The target is an integrase from Rhodobacterales, or possibly one domain of it.

Target sequence: MGHTATKRLTQHLIAAMRAHRSTGARPVITEAGRVLWRAFIALSRTRSYSSFGPNPISYQEIEAWCRLTRTPLAPHHIEILCALDQEWLRGGADGTPAPRSDLTAAAFDAAIG

Starting minibinder: PSEEDIEEFLDILRDLGIDKYEEIAEWLRKNPGASLEEFMEFLKDRNASGRAYMRELWKNIFEN

Co-folded model of the target and the binder:
Amino acid sequence: MGHTATKRLTQHLIAAMRAHRSTGARPVITEAGRVLWRAFIALSRTRSYSSFGPNPISYQEIEAWCRLTRTPLAPHHIEILCALDQEWLRGGADGTPAPRSDLTAAAFDAAIG
Amino acid sequence: PSEEDIEEFLDILRDLGIDKYEEIAEWLRKNPGASLEEFMEFLKDRNASGRAYMRELWKNIFEN
Repeated sequence: MGHTATKRLTQHLIAAMRAHRSTGARPVITEAGRVLWRAFIALSRTRSYSSFGPNPISYQEIEAWCRLTRTPLAPHHIEILCALDQEWLRGGADGTPAPRSDLTAAAFDAAIG
Repeated sequence: PSEEDIEEFLDILRDLGIDKYEEIAEWLRKNPGASLEEFMEFLKDRNASGRAYMRELWKNIFEN
């Protein structure tokens, strides 16, 4: 996947994340982004915390998730996960709930509709 | 919004498989200098979740 496609997927997922935060509604995720969103949700639910708030998701945690779920991620997918995590931490108040699961494309069409 | 940014915005909508893609694409082509506020007015009758996504995608693509 080239830089343009990686940028496009990142922009989509960040927009979905921000919309989810503002409305509480489940985000709509493209088929290409779905595995990344599910990975982010799973990793975010087991996120460690310090006295200063939530810690960034580590490469070790990502590797463990990939191994345990049998879900290989390419290097550019890992970059996108880190960007999502950075945006989540930047935009959240301390104690922000974990992100919710996505809607299907059909449900998104109804929402836009 | 630049022509390149509009294409990126529309490519993402196409990847989502939105039934309203052609309607949105036509509006953007007819309103090349539109503001976010005008775009949100165009979408005013849509579901709040869909409108929120479109607002954030607009900001990501056109205001960055």

Every structure and binding outcome here comes from computation, and nothing has been measured.

Are I18F, G50K and Y53F together a good idea for binding? The binder's I18 rests on the target's F108, while G50 grazes F108 and I112. Y53 hydrogen-bonds to the target's H12 and lies against A15, A16 and F108. Bad idea: predicted binding drops sharply, and the mutant has no reliable placement. Added bulk or the missing tyrosine hydroxyl could be responsible, but the effects can't be separated.

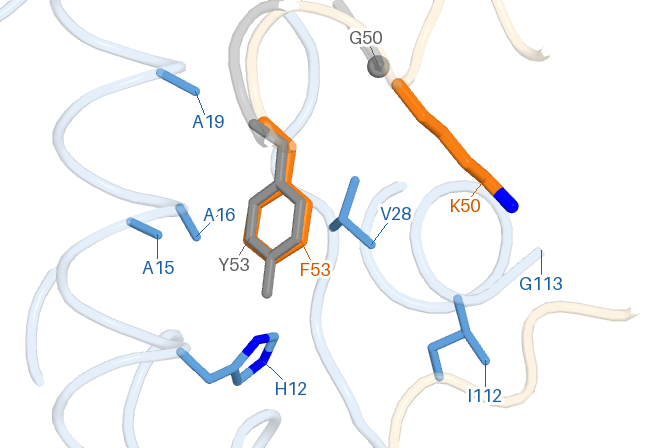
Y53F and G50K near the target's H12, A15, A16 and I112, with old side chains in gray, new ones in orange and target residues in blue. Each close-up shows one of several predicted models, with close polar atoms joined by dashes; the text counts only contacts that most of the models share.

Does a mutant with I12N, E56Q and N60T gain or lose affinity? The binder's I12 leans on the target's R8 and H12, and E56 on A15, R18 and A19. N60 hydrogen-bonds to the target's R18 and the backbone of Q11. It loses predicted affinity, and its position becomes uncertain. Giving up a hydrophobic side chain and an acid may both cost something, though neither is tested alone here.

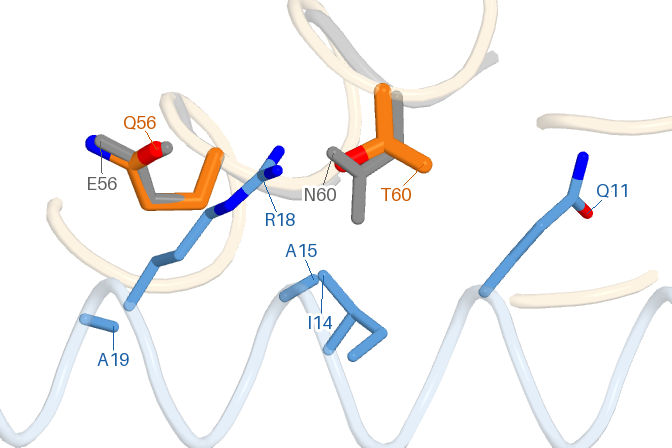
E56Q and N60T beside the target's Q11, A15, R18 and A19.

How does E8K alter the interaction? The binder's E8 only brushes the target's K7, R8 and Q11. The predicted interaction weakens, with no dependable pose. A lysine here would probably be repelled by the positive charges of K7 and R8.

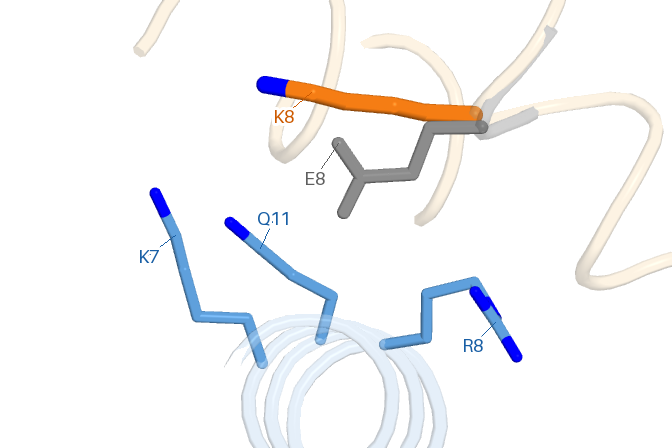
E8K with the target's K7, R8 and Q11.

Is N47G a good move? The binder's N47 sits in a loop against the target's A111, and their backbones share a hydrogen bond. It is a bad move, as predicted binding drops and the docking becomes unclear. Glycine can make the same backbone bond, so the trouble may be a floppier loop.

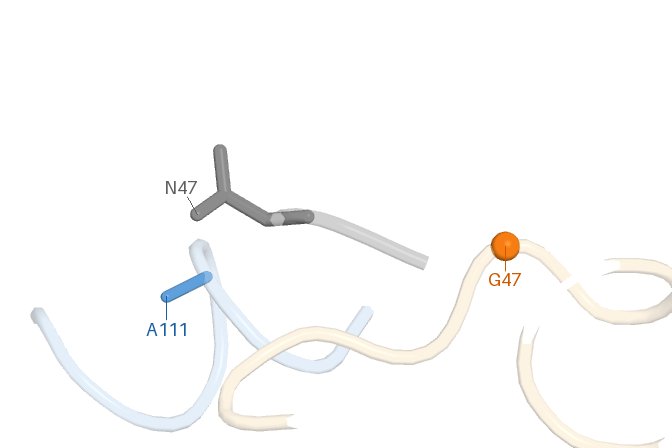
N47G, laid onto the earlier design's pose, next to the target's A111.

Does N60D gain or lose affinity against the running best, still the starting design? The binder's N60 has its hydrogen bonds to the target's R18 and Q11 backbone. Predicted affinity falls a long way, and no convincing pose emerges. An acid near arginine sounds attractive, but aspartate can't donate a hydrogen bond to a backbone carbonyl, and its charge may be costly to bury.

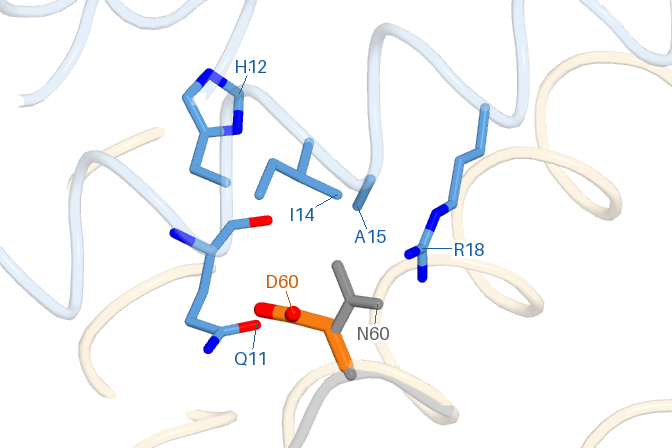
N60D, laid onto the earlier design's pose, among the target's Q11, A15 and R18.

What does N60V do to the interaction? It removes the same binder amide that links the target's Q11 and R18. The predicted interaction is greatly enhanced, and this mutant becomes the running best. V60 nestles against the target's Q11 and A15, while the binder's K20 and A52 let go of the target's G113 and A19. A small nonpolar group seems to suit this spot better than hydrogen bonds that must compete with water.

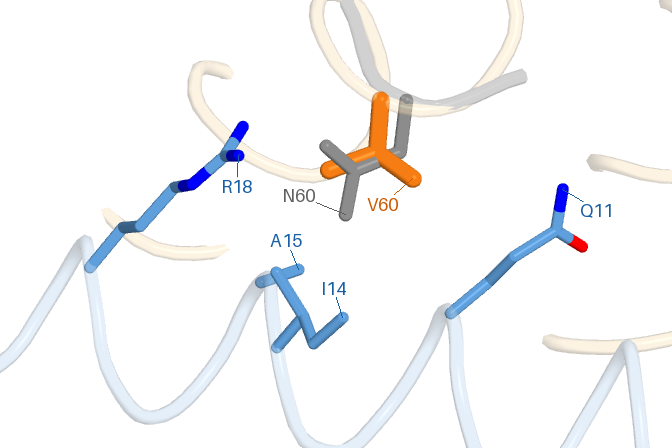
N60V with the target's Q11, I14, A15 and R18.

Is V60E a good idea or a bad one? The binder's V60 lies against the target's Q11 and A15. Bad idea; predicted binding plunges and the placement is no longer trustworthy. Both acids have now fared poorly here, suggesting that the nearby R18 can't pay for putting a charge on this patch.

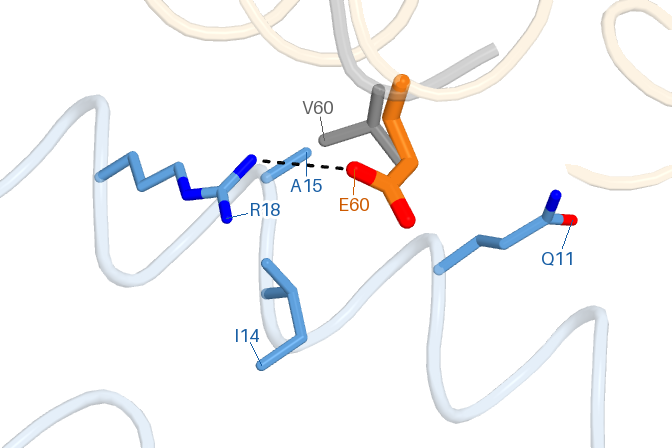
V60E facing the target's Q11, I14, A15 and R18.

Will E56R gain or lose affinity? The binder's E56 stretches across the target's A15, R18 and A19. It loses a great deal of predicted affinity and finds no settled position. The likely problem is a larger, positive side chain right beside R18.

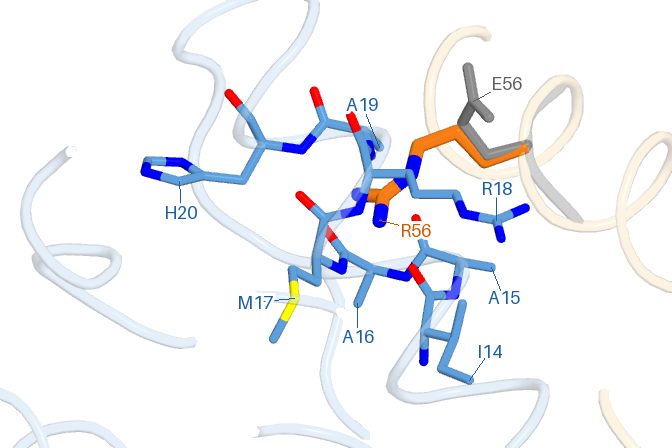
E56R, laid onto the earlier design's pose, by the target's A15, R18 and A19.

How does D15Y change the interaction? The binder's D15 forms a salt bridge with the target's R8. The predicted interaction is much diminished. The tyrosine reaches the target's A32, but the bridge is gone and the binder's V60 slips off the target's A15. The new ring contact appears to be a poor trade for the charge pair.

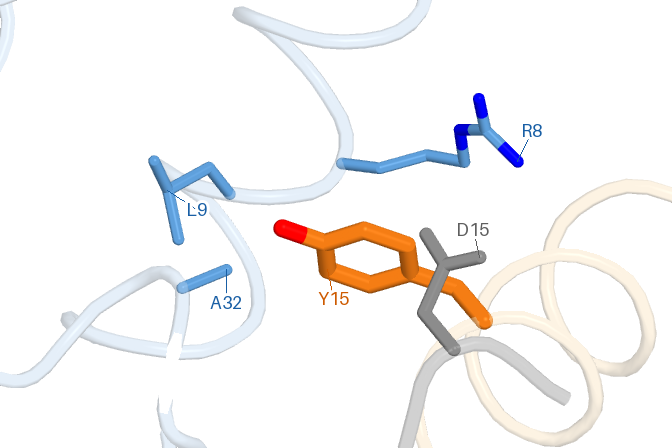
D15Y with the target's R8, L9 and A32.

Is it wise to combine E8D, N47Y and Y53F? In the running best, the binder's E8 makes a salt bridge with the target's K7, and N47 hydrogen-bonds to A111. Y53 bonds to the target's H12 and touches A15, A16, V28 and F108. It isn't: predicted binding drops steeply. The shorter D8 just skims K7 and R8, Y47 has no lasting contact, and F53 keeps most of its packing but loses F108 and the hydrogen bond. The binder's I18 and R46 also leave the target's tail. Several polar links vanish together, so none can take the blame alone.

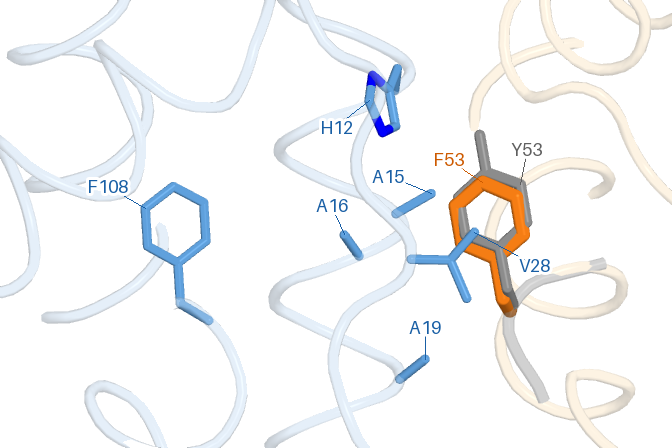
Y53F among the target's H12, A15, A16, V28 and F108.

Does N47D gain or lose affinity? The binder's N47 rests on the target's A111 and bonds to its backbone. Neither, as predicted affinity stays about level, and the running best is kept. D47 has no persistent contact, and the binder's I18 and R46 release the target's F108 and I112. The binder's D19 also moves away from the like-charged D109 of the target, which may offset those losses. The hold on the tail looks dispensable, so glycine's earlier cost may well have come from flexibility.

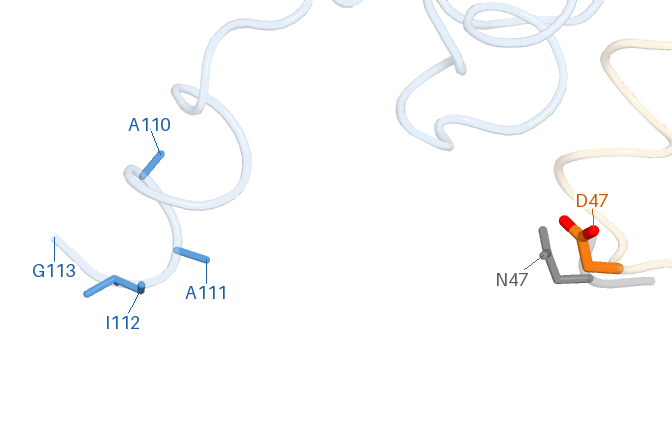
N47D beside the target's A110, A111, I112 and G113.

What does D11N do to the interaction? The binder's D11 lies against the target's R8 and forms a salt bridge with it. The predicted interaction is essentially unaltered, and the mutation is not carried forward. N11 still touches R8 without the bridge, and the binder's N47 loses a hydrogen bond to the target's A111. Perhaps the binder's D15 already supplies the charge that R8 needs.

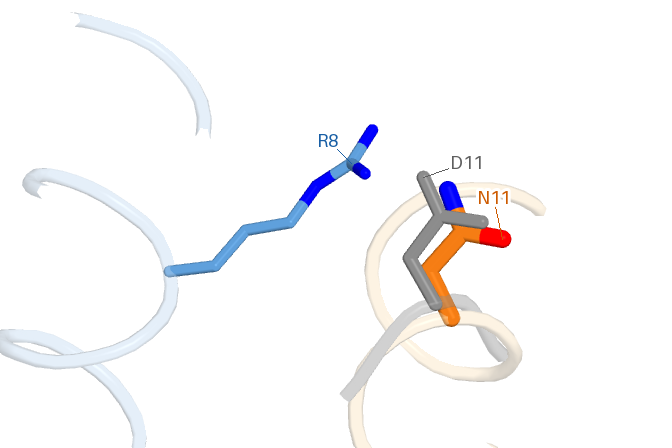
D11N next to the target's R8.

Is I61P good or bad for binding? The binder's I61, in its last helix, touches the target's Q11. Bad; predicted binding falls heavily, leaving the pose in doubt. Proline lacks the backbone NH that a helix relies on, and probably distorts the turn carrying the binder's V60.

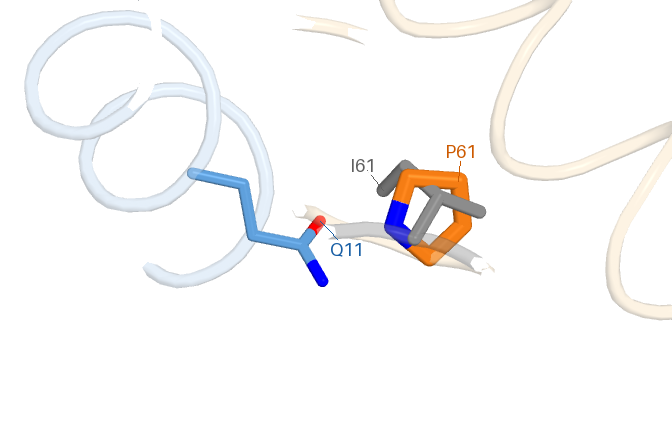
I61P, laid onto the earlier design's pose, near the target's Q11.

Does E8Q gain or lose affinity? It takes away the salt bridge between the binder's E8 and the target's K7. It gains predicted affinity and becomes the running best. Q8 lies along the target's R8 and hydrogen-bonds to Q11. Elsewhere, the binder's D19 moves clear of the target's D109, and R46 and Y53 part from I112 and F108. A neutral amide can both donate and accept hydrogen bonds, and likely fits here without the repulsion that lysine would meet.

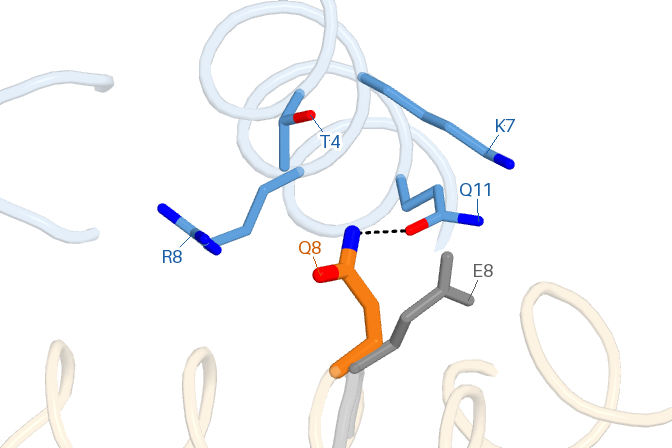
E8Q with the target's T4, K7, R8 and Q11.

How do Q8P, Y53N and E56I together affect the interaction? The binder's Q8 engages the target's R8 and Q11, Y53 bonds to H12 and covers A15 and A16, and E56 spans A15, R18 and A19. The predicted interaction is greatly diminished, with no credible docking. A proline in a helix, a lost ring and a lost acid are each plausible causes.

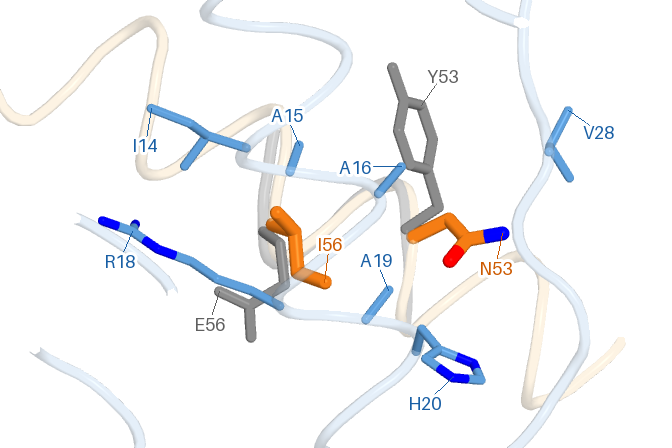
Y53N and E56I, laid onto the earlier design's pose, near the target's A15, A16, R18 and A19.

Is L57V a good idea? The binder's L57 sits against the target's A15. Bad idea: predicted binding drops sharply and the mutant can't be placed with confidence. Alanine offers only a methyl group, so the binder probably needs leucine's reach to meet it. Valine is also less comfortable in a helix.

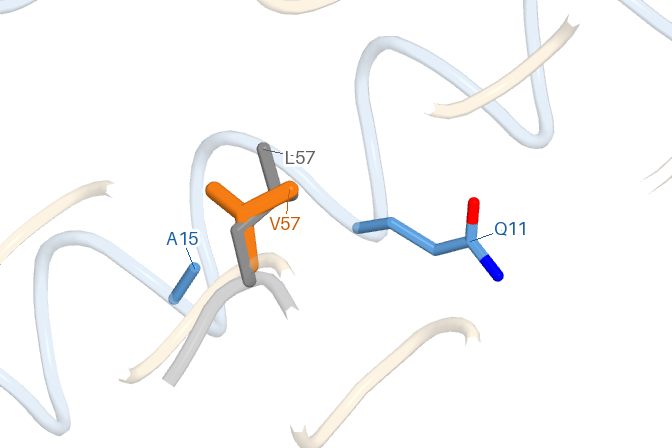
L57V opposite the target's Q11 and A15.

Does a mutant with L16V, K30R and G50H gain or lose affinity? The binder's L16 touches the target's H12, V28 and T30, while its K30 and G50 have no regular partners. It gains predicted affinity, and all three mutations join the running best. V16 keeps only the target's V28, H50 now meets V28 too, and R30 stays out of contact. Flanking that hydrophobic loop residue may be what helps, but no mutant isolates the cause.

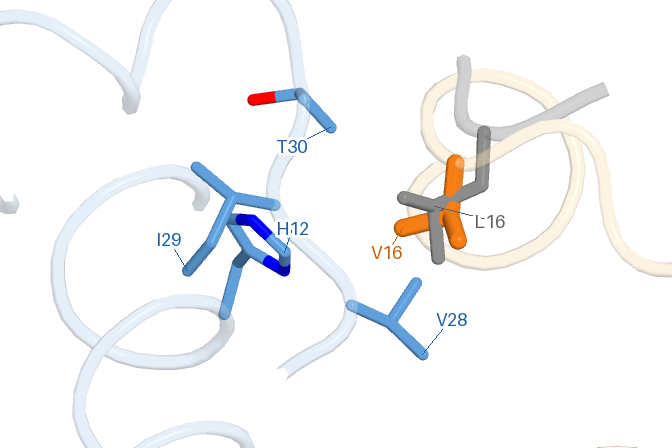
L16V with the target's H12, V28, I29 and T30.

How does V16E alter the interaction? The binder's V16 rests on the target's V28. The predicted interaction is much weaker. E16 touches the target's H12 and hydrogen-bonds to T30, and the binder's I12, S49 and A52 pick up the target's Q11, R26 backbone and A19. However, binder positions 16 and 50 both leave V28, and the binder's D11 loses its bridge to the target's R8. The new contacts apparently can't make up for trading hydrophobic packing for a charge.

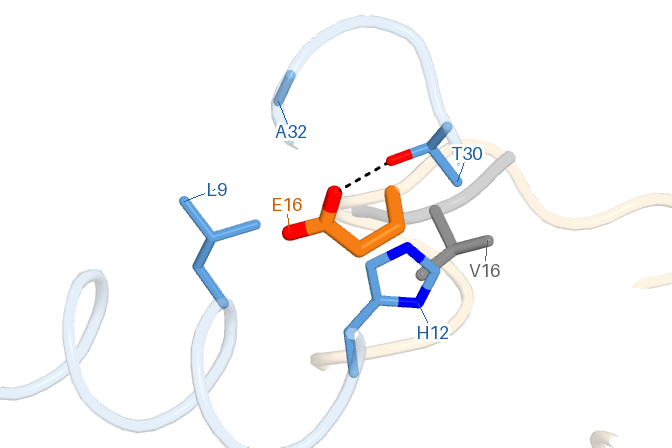
V16E, with the old binder laid onto the new pose, near the target's L9, H12, T30 and A32.

Is E56I by itself good or bad for binding? The binder's E56 still lies across the target's A15, R18 and A19. Bad; predicted binding falls a long way. I56 touches the same residues, so the contacts don't explain the drop. Glutamate may offer a general attraction to R18 that isoleucine lacks.

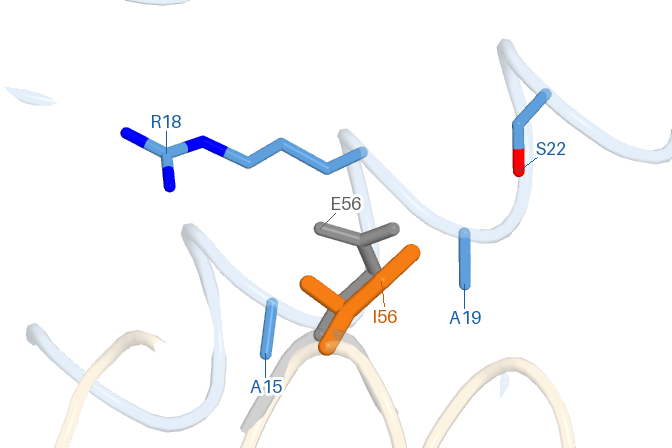
E56I beside the target's A15, R18, A19 and S22.

The best design overall carries E8Q, L16V, K30R, G50H and N60V. It has a confidently modelled interface and is predicted to bind far better than the start.

Final sequence: PSEEDIEQFLDILRDVGIDKYEEIAEWLRRNPGASLEEFMEFLKDRNASHRAYMRELWKVIFEN

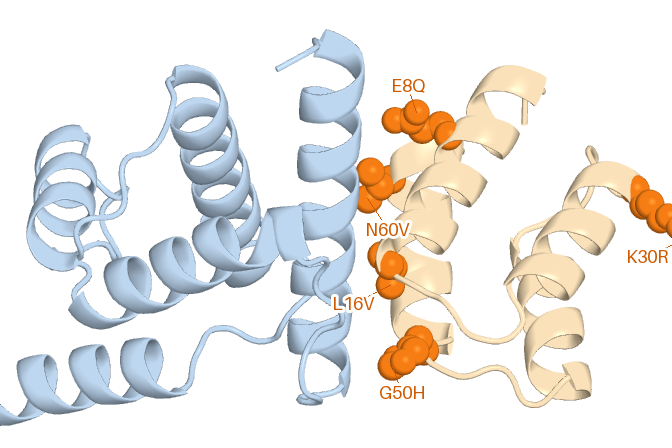
The final complex, with the target in pale blue, the binder in pale orange and the side chains that differ from the start as orange spheres.

The predictions favor a binder that covers the target's helix from R8 to A19, along with the loop residue V28. Around the target's R8, they favor an acid at binder position 15 and a neutral glutamine at 8, which also bonds to Q11. The binder's D11 can give up its charge, while I12 stays against R8 and H12 in the best design.

Along the target's Q11 and A15, the favored binder side chains are nonpolar and well sized: valine at 60 and leucine at 57. Glutamate is preferred at 56, beside the target's R18. The binder's Y53 bonds to the target's H12 and looks worth keeping, though it was only changed alongside other residues. The binder's V16 and H50 share V28, whereas contacts with the target's tail appear optional.

In the binder, the predictions argue against positive charges at 8 and 56, acids at 16 and 60, isoleucine at 56, tyrosine at 15, glycine at 47 and proline in the contact helices.